The binder covers a patch of beta strands and adjoining loops on PRTRC system protein C from Chloroflexota, a surface that mixes threonines, hydrophobic side chains and charges of both signs. The binder is a nanobody of 116 residues, numbered sequentially along its chain rather than by an antibody scheme. All structures and binding effects here are computed, not measured in a laboratory.

Target sequence: MTEQNPNTQPRIFKIGTTTIVEDESMSGKSLNEIKLNLQRTYPEVTHANIRETTLEDGSICYHFISRPGRKG

Starting nanobody: EVKLVESGGGLVQPGGSLRLSCAASGSISRFIAIGWYRQTPGKQRDLVADIILHHGTDYGDSVKGRFTISRDNTKNTVYLQMNSLKPEDTAVYYCYGELRNGTQYWGQGTQVTVSS

A model of the two together, with the target as the first chain:
Amino acid sequence: MTEQNPNTQPRIFKIGTTTIVEDESMSGKSLNEIKLNLQRTYPEVTHANIRETTLEDGSICYHFISRPGRKG
Amino acid sequence: EVKLVESGGGLVQPGGSLRLSCAASGSISRFIAIGWYRQTPGKQRDLVADIILHHGTDYGDSVKGRFTISRDNTKNTVYLQMNSLKPEDTAVYYCYGELRNGTQYWGQGTQVTVSS
């Protein structure tokens, strides 16, 4: 069973210098589900801060920002 | 394969302006993302601005409102207009482009120095 994202614009994910535009396989998945999938290829996503921006067409861009000086 | 060549960097006083250009040796219309990153010594490249194919522009927080990215697909060129420059904008600015399959192309970098 696949849940579709009802938004008209794809979500966009930025990890370092990599840009991933939501495709059909990602449609309907929650941000958390997408993050878990991305962690398999981009382990830096696991502990990254997420910053959101909105592009001119209304698409939400999620920036996964690694914290080089993490507390601990 | 596409080559990206930056130009327009240099030394400028705080509050000044510069316009960077990035000329591509091939079509830029298929890049899913094309734009600019910058890097200071010892740090990773930070997003300055890019154009996401069909969706619009994105900017780093520290440059939003001061920098404007644009492109001309007929000239295969991307521009970065940098206004109200600050010393913290000092960095090497890299043009980059990314294809849908994840392949990335990077320019050689152009130095921008903002100093009084």
């Amino acid at each position: 069973m696949t849940e579709q994202n009802p938004n008209t614009q794809p979500r966009i994910f930025k990890i370092g210098t990599t840009t991933i535009v939501e495709d059909e396989s990602m449609s309907g998945k929650s941000l958390n589900e997408i993050k878990l999938n991305l962690q398999r290829t981009y382990p830096e996503v696991t502990h990254a801060n997420i910053r959101e921006t909105t592009l001119e067409d209304g698409s939400i861009c999620y920036h996964f920002i690694s914290r080089p000086g993490r507390k601990g | 394969e596409v080559k990206l060549v930056e130009s327009g960097g240099g030394l400028v006083q705080p509050g000044g302006s510069l316009r960077l250009s990035c000329a591509a040796s091939g079509s830029i219309s298929r890049f899913i993302a094309i734009g600019w990153y910058r890097q200071t010594p010892g740090k990773q490249r930070d997003l300055v601005a890019d154009i996401i194919l069909h969706h619009g522009t994105d900017y780093g927080d520290s440059v939003k409102g001061r920098f404007t990215i644009s492109r001309d697909n007929t000239k295969n060129t991307v521009y970065l207009q940098m206004n109200s420059l600050k010393p913290e904008d000092t960095a090497v600015y890299y043009c980059y482009g990314e294809l849908r399959n994840g392949t990335q192309y990077w320019g050689q970098g152009t130095q921008v120095t903002v100093s009084s």

Each variant is made from, and compared with, the best design so far, called the template. Mutations are always in the binder.

## Ile32Asn

Ile32, in CDR1, packs against the target's Val21. Does Ile32Asn make a better or a worse binder?

A worse one, by prediction. Asn32 only grazes the target's Thr19 and Val21, and binder residues Ala33 and Leu47 lose their packing too. A short polar side chain probably gives up hydrophobic contact without reaching a hydrogen-bond partner. Ile32 stays.

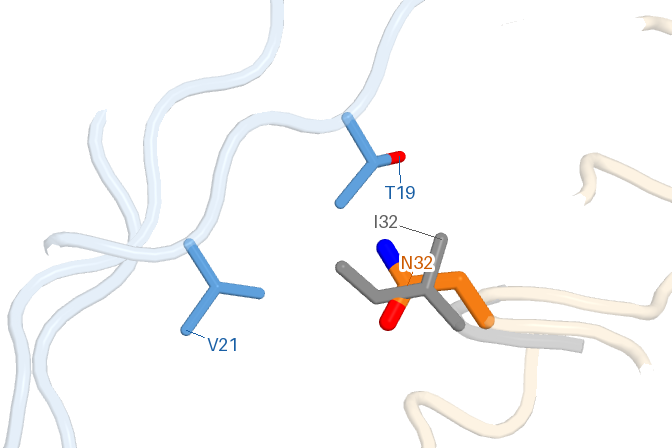
Ile32Asn beside Thr19 and Val21, with the old side chain in gray, the new one in orange and target residues in blue. Throughout, dashed lines are the polar contacts of just the one model drawn; a bond that most other predictions lack is treated as absent in the text.

## Gly56Val

Gly56, in CDR2, makes only faint contact with the target's Glu56. How does Gly56Val look for binding?

Poor: predicted binding deteriorates, and no reliable bound arrangement emerges. Glycine allows backbone angles that branched valine resists, so the mutation may distort the loop. The template keeps its glycine.

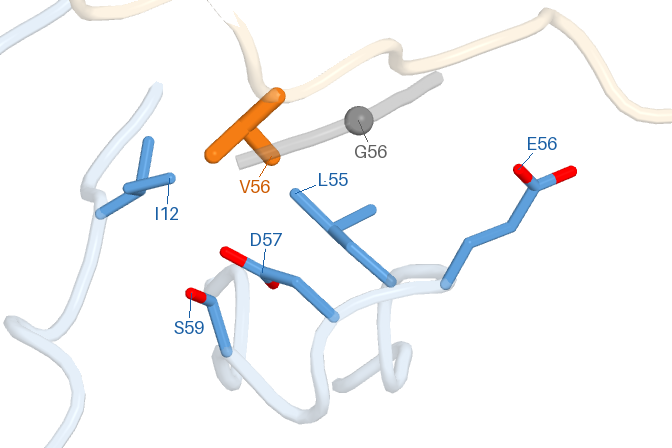
Gly56Val near the target's Leu55, Glu56 and Asp57.

## Ile52Asn

Ile52, also in CDR2, rests against the target's Ile12 and Leu55. Does the Ile52Asn variant gain or lose affinity?

It is predicted to lose a great deal, and cannot be placed on the target with confidence. An amide is likely a poor substitute between hydrophobic side chains, where it would shed water without gaining polar partners. Ile52 is retained.

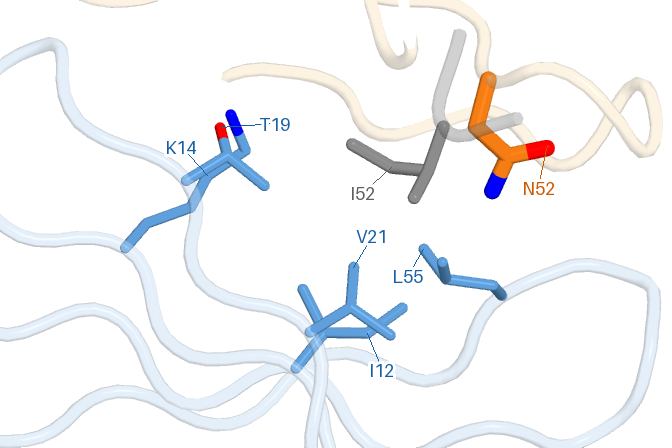
Ile52Asn overlaid on the template's pose, with the target's Ile12, Thr19 and Leu55.

## Asp58Ala

Asp58, in CDR2, hydrogen-bonds to the target's Thr53 and His63 and packs on its Leu55. With Asp58Ala, would the binder hold on more firmly?

No, about as firmly as before in the prediction. Ala58 just brushes Leu55 and His63, while the binder's Thr57 and Tyr96 gain hydrogen bonds and its Glu98 loses one. The aspartate's bonds may do little more than repay the cost of burying its charge. The template is unchanged.

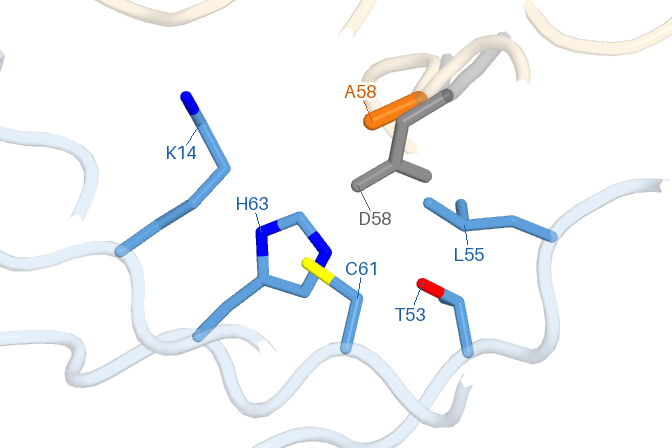
Asp58Ala among the target's Thr53, Leu55 and His63.

## Asp50Arg

Asp50, in CDR2, forms a salt bridge with the target's Lys14. What happens to predicted affinity with Asp50Arg?

It falls sharply, and the complex has no dependable pose. Reversing the charge presumably replaces attraction to Lys14 with repulsion, besides adding bulk. The mutation is dropped.

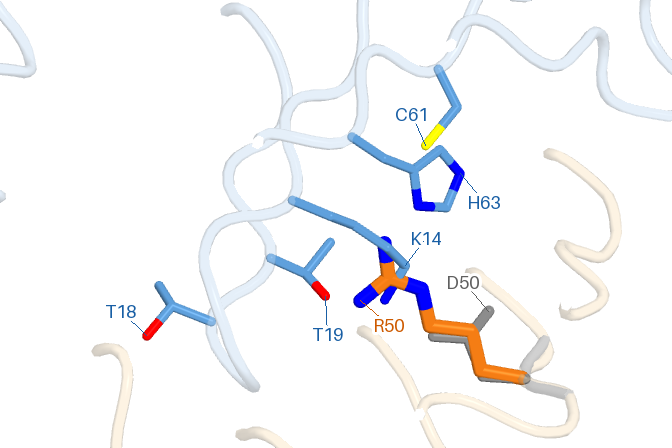
Asp50Arg superimposed on the template's pose, near the target's Lys14, Thr19 and His63.

## Asp50Pro

Asp50Pro puts an uncharged ring in place of the same partner of the target's Lys14. Is the result a better or a worse binder?

A far worse one is predicted, again with no trustworthy placement. Proline may disturb the backbone, but both replacements remove the negative charge, which suggests that the salt bridge itself matters. Asp50 remains.

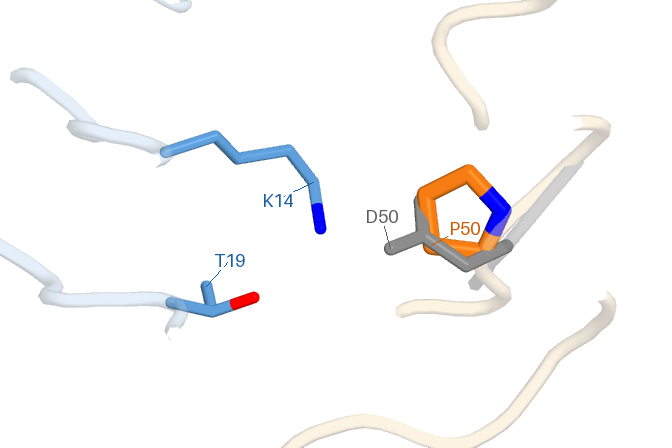
Asp50Pro laid onto the template's pose, with the target's Lys14 and Thr19.

## Gln104Lys

Gln104, in CDR3, packs on the target's Thr17 and hydrogen-bonds to its side chain and backbone. What is the outlook for binding with Gln104Lys?

Promising: predicted binding improves. Lys104 gives up the backbone bond but packs on and hydrogen-bonds to both Thr17 and Thr18. Its longer chain probably helps it span the two threonines. Elsewhere, the binder's Asp58 and Tyr59 gain contacts while Ala33 and Leu47 lose some. This variant becomes the template.

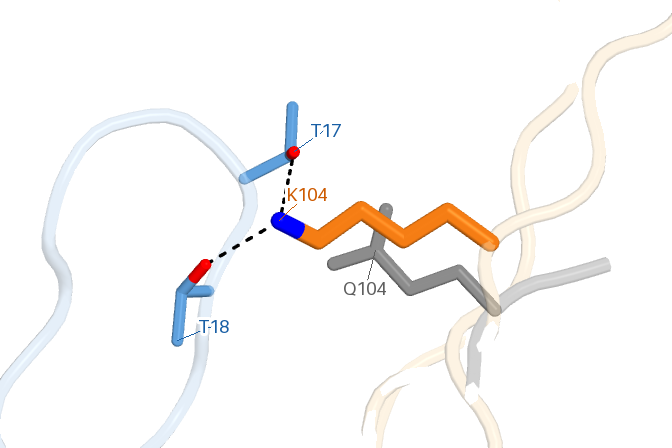
Gln104Lys beside the target's Thr17 and Thr18.

## Asp58Gly

Asp58 now packs on the target's Thr53 as well as Leu55, still hydrogen-bonding to Thr53 and His63. Is affinity gained or lost with Asp58Gly?

It is lost, according to the prediction. Gly58 scarcely reaches Leu55, and the backbone bond from the binder's Tyr59 to the target's Arg51 disappears. Since alanine was tolerated on the earlier template, the likely trouble is an empty space or a looser backbone. Asp58 stays.

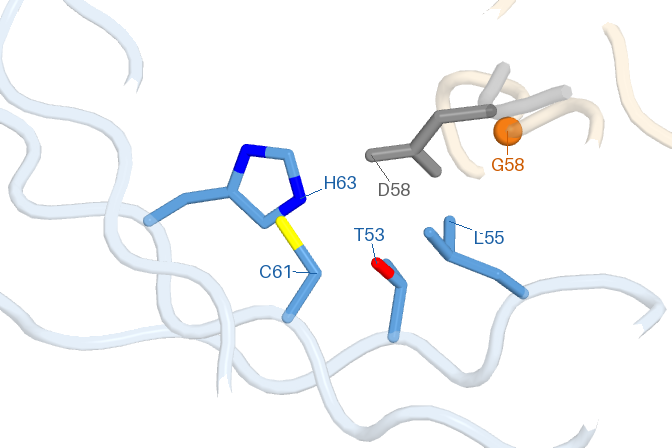
Asp58Gly with the target's Thr53, Leu55 and His63.

## Asp58Leu

Asp58Leu swaps that aspartate, with its bonds to the target's Thr53 and His63, for a hydrophobic side chain. Would the binder grip more firmly?

Yes, it is expected to. Leu58 packs against the target's Lys14, Thr53 and Cys61. The binder's Tyr37 gains a hydrogen bond to Lys14 and its Leu47 settles on His63, although Ile52 leaves Leu55. Taken with alanine and glycine, this suggests that filling the site counts for more than hydrogen bonding. Leu58 joins the template.

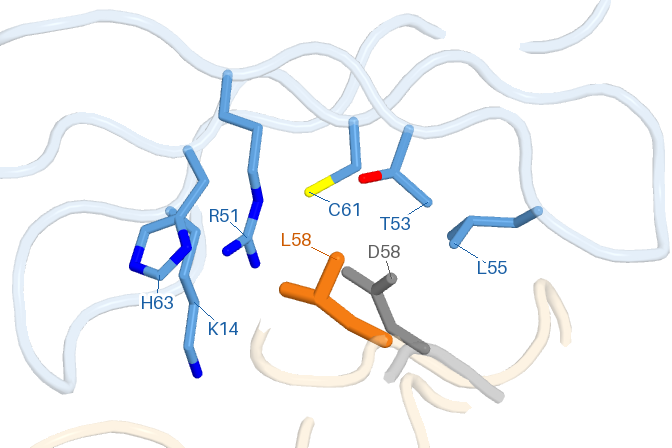
Asp58Leu among the target's Lys14, Thr53, Cys61 and His63.

## Ile32Arg and Tyr96His

Ile32 packs on the target's Val21, while Tyr96, in CDR3, lies against the target's Thr17 and hydrogen-bonds to its backbone. How does predicted affinity change with Ile32Arg and Tyr96His together?

It rises. Arg32 packs on the target's Thr19 and hydrogen-bonds to its backbone, and the binder's Ile52 also gains contact with Thr19. His96 keeps the packing on Thr17 without the hydrogen bond. Arginine may reach a partner that asparagine could not, but neither mutation can be credited alone. Both are carried forward.

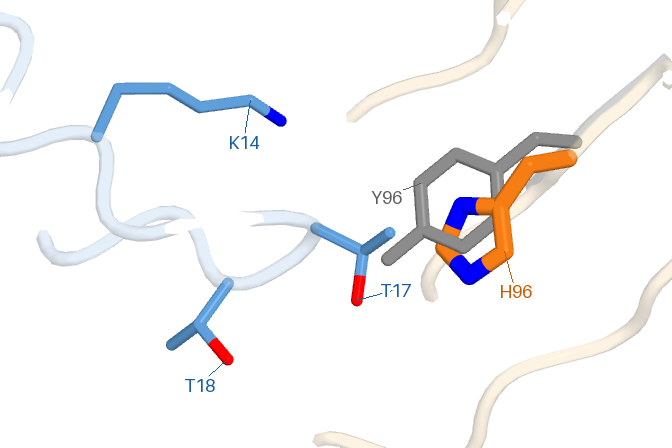
Tyr96His near the target's Lys14, Thr17 and Thr18.

## Leu53Ile and Thr57Val

In CDR2, Leu53 has no lasting contact with the target, whereas Thr57 hydrogen-bonds to the target's Glu56 through both backbone and side chain. Do Leu53Ile and Thr57Val make the binder better or worse?

Neither; it is predicted to stay comparable. Ile53 likewise makes no lasting contact, and Val57 keeps the backbone bond. The binder's Leu58 adds packing on the target's His63, perhaps offsetting the lost hydroxyl. Neither mutation is kept.

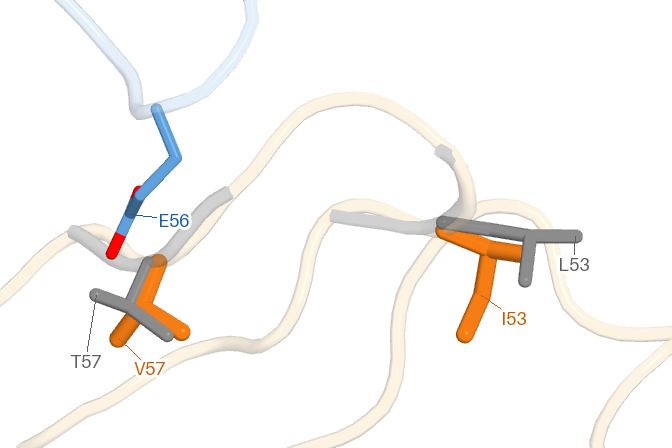
Leu53Ile and Thr57Val, with the target's Glu56.

## His96Lys

His96 packs against the target's Thr17. How does binding look with His96Lys?

Very poor: modelled binding deteriorates greatly. Lys96 hydrogen-bonds to the Thr17 backbone but brings a positive charge close to the target's Lys14. The binder shifts, and its Tyr37, Leu47 and Ile52 lose contacts. Repulsion between the lysines is the likely cause. His96 stays.

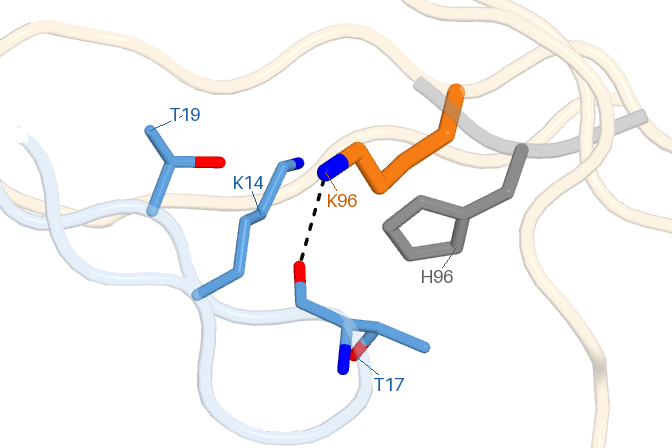
His96Lys with the target's Lys14, Thr17 and Thr19.

## Thr57Val

Thr57 bonds to the target's Glu56 through its backbone and its hydroxyl. Does Thr57Val on its own gain or lose affinity?

Neither; predicted affinity is conserved. The backbone bond survives, and the binder's Leu58 and Asp61 gain packing on the target's His63 and Arg51, respectively. Valine has nearly the shape of threonine, so the hydroxyl appears dispensable. The template keeps Thr57.

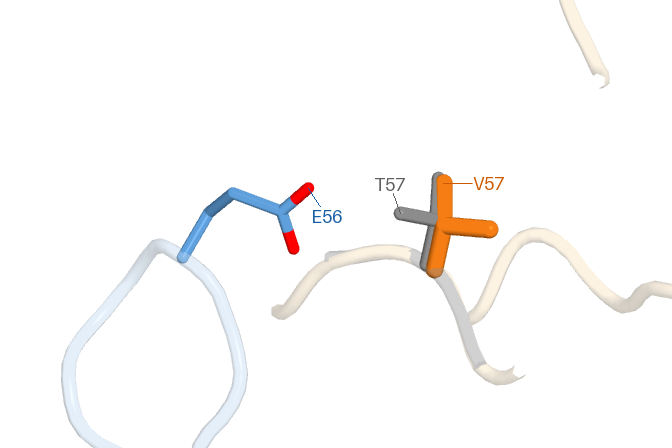
Thr57Val beside the target's Glu56.

## His96Tyr and Lys104Pro

His96 rests on the target's Thr17, and Lys104 packs on and hydrogen-bonds to Thr17 and Thr18. Would His96Tyr with Lys104Pro give a firmer hold?

No, the computed hold is weaker. Tyr96 packs on Thr17 and regains the backbone bond, but Pro104 makes no sustained contact, and the binder's Glu98 loses its packing on Thr19. Losing the lysine's contacts is a plausible cause, though the two effects cannot be separated. Both mutations are set aside.

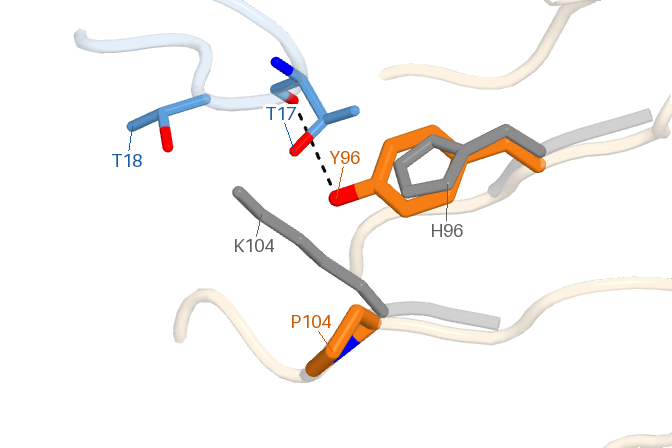
His96Tyr and Lys104Pro near the target's Thr17 and Thr18.

## Arg30Gly and Thr57Val

Arg30, in CDR1, has no persistent contact with the target, and Thr57 has its hydrogen bonds to the target's Glu56. What do Arg30Gly and Thr57Val do to predicted affinity?

It holds steady. Gly30 also stays clear of the target, and the contacts change just as with Thr57Val alone, so the arginine seems to contribute little. The template stands.

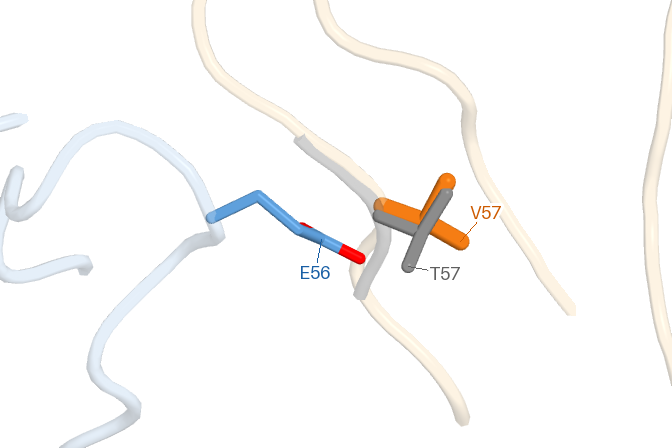
Thr57Val in this variant, next to the target's Glu56.

## Gly56Asp

The binder's Gly56 lightly touches the target's Leu55 and Glu56. Does Gly56Asp yield a better or a worse binder?

A worse one, as modelled. Asp56 packs on Leu55 and hydrogen-bonds to the backbone of the target's Asp57, but sits near the negative charges of Glu56 and Asp57. The binder's His55 loses its packing on Pro10 and Ile12, and its Ile52 leaves Thr19. Repulsion may contribute, yet uncharged valine also fared worse, so the loop probably needs glycine's size or flexibility. Gly56 is kept.

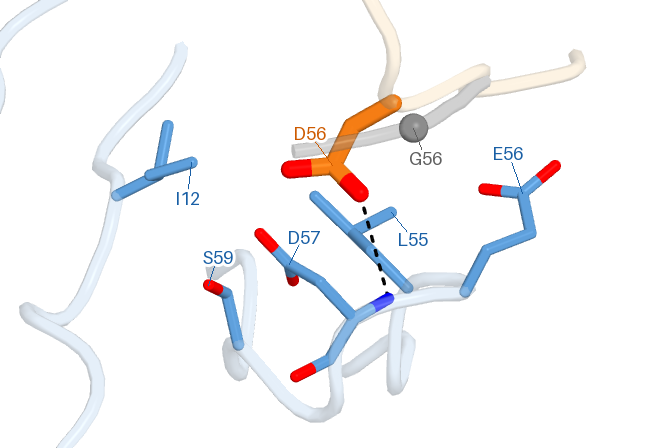
Gly56Asp near the target's Leu55, Glu56 and Asp57.

## What the target wants from a binder

The best design carries Ile32Arg, Asp58Leu, Tyr96His and Gln104Lys. It is predicted to bind far better than the starting nanobody, with a confidently modelled interface.

Final nanobody: EVKLVESGGGLVQPGGSLRLSCAASGSISRFRAIGWYRQTPGKQRDLVADIILHHGTLYGDSVKGRFTISRDNTKNTVYLQMNSLKPEDTAVYYCHGELRNGTKYWGQGTQVTVSS

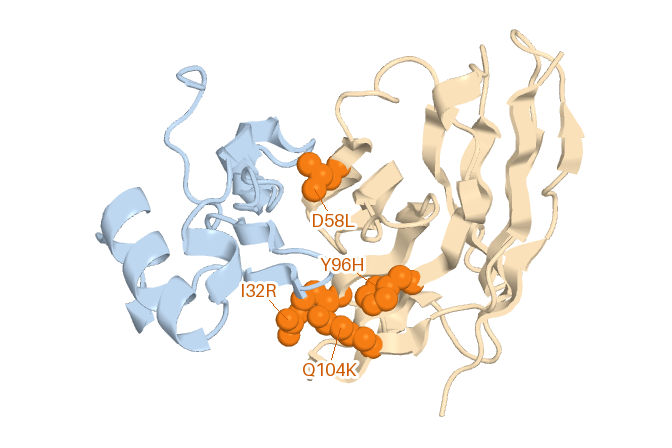
The whole final complex, with the target in pale blue, the binder in pale orange and the side chains that differ from the start as orange spheres.

The predictions favor surrounding the target's Lys14 with an acidic partner at binder position 50, a hydrogen bond from Tyr37 and hydrophobic packing from Leu58, which also meets Thr53 and Cys61. They favor another hydrophobic side chain at binder position 52, against the target's Ile12 and Thr19.

Along the target's Thr17, Thr18 and Thr19, they favor side chains that both pack and hydrogen-bond: Lys104, Glu98 and Arg32, the last adopted only together with the ring of His96. The binder's His55 grips the target's loop around Asp57, and its Asp46 and Asp61 form salt bridges with Arg67 and Arg51, though no variant tests these three. Binder positions 30, 53 and 57 tolerate the changes tried.

The predictions argue against positive charge near the target's Lys14 at binder positions 50 and 96, proline at 50, asparagine at 32 or 52, glycine at 58, and replacing the glycine at 56.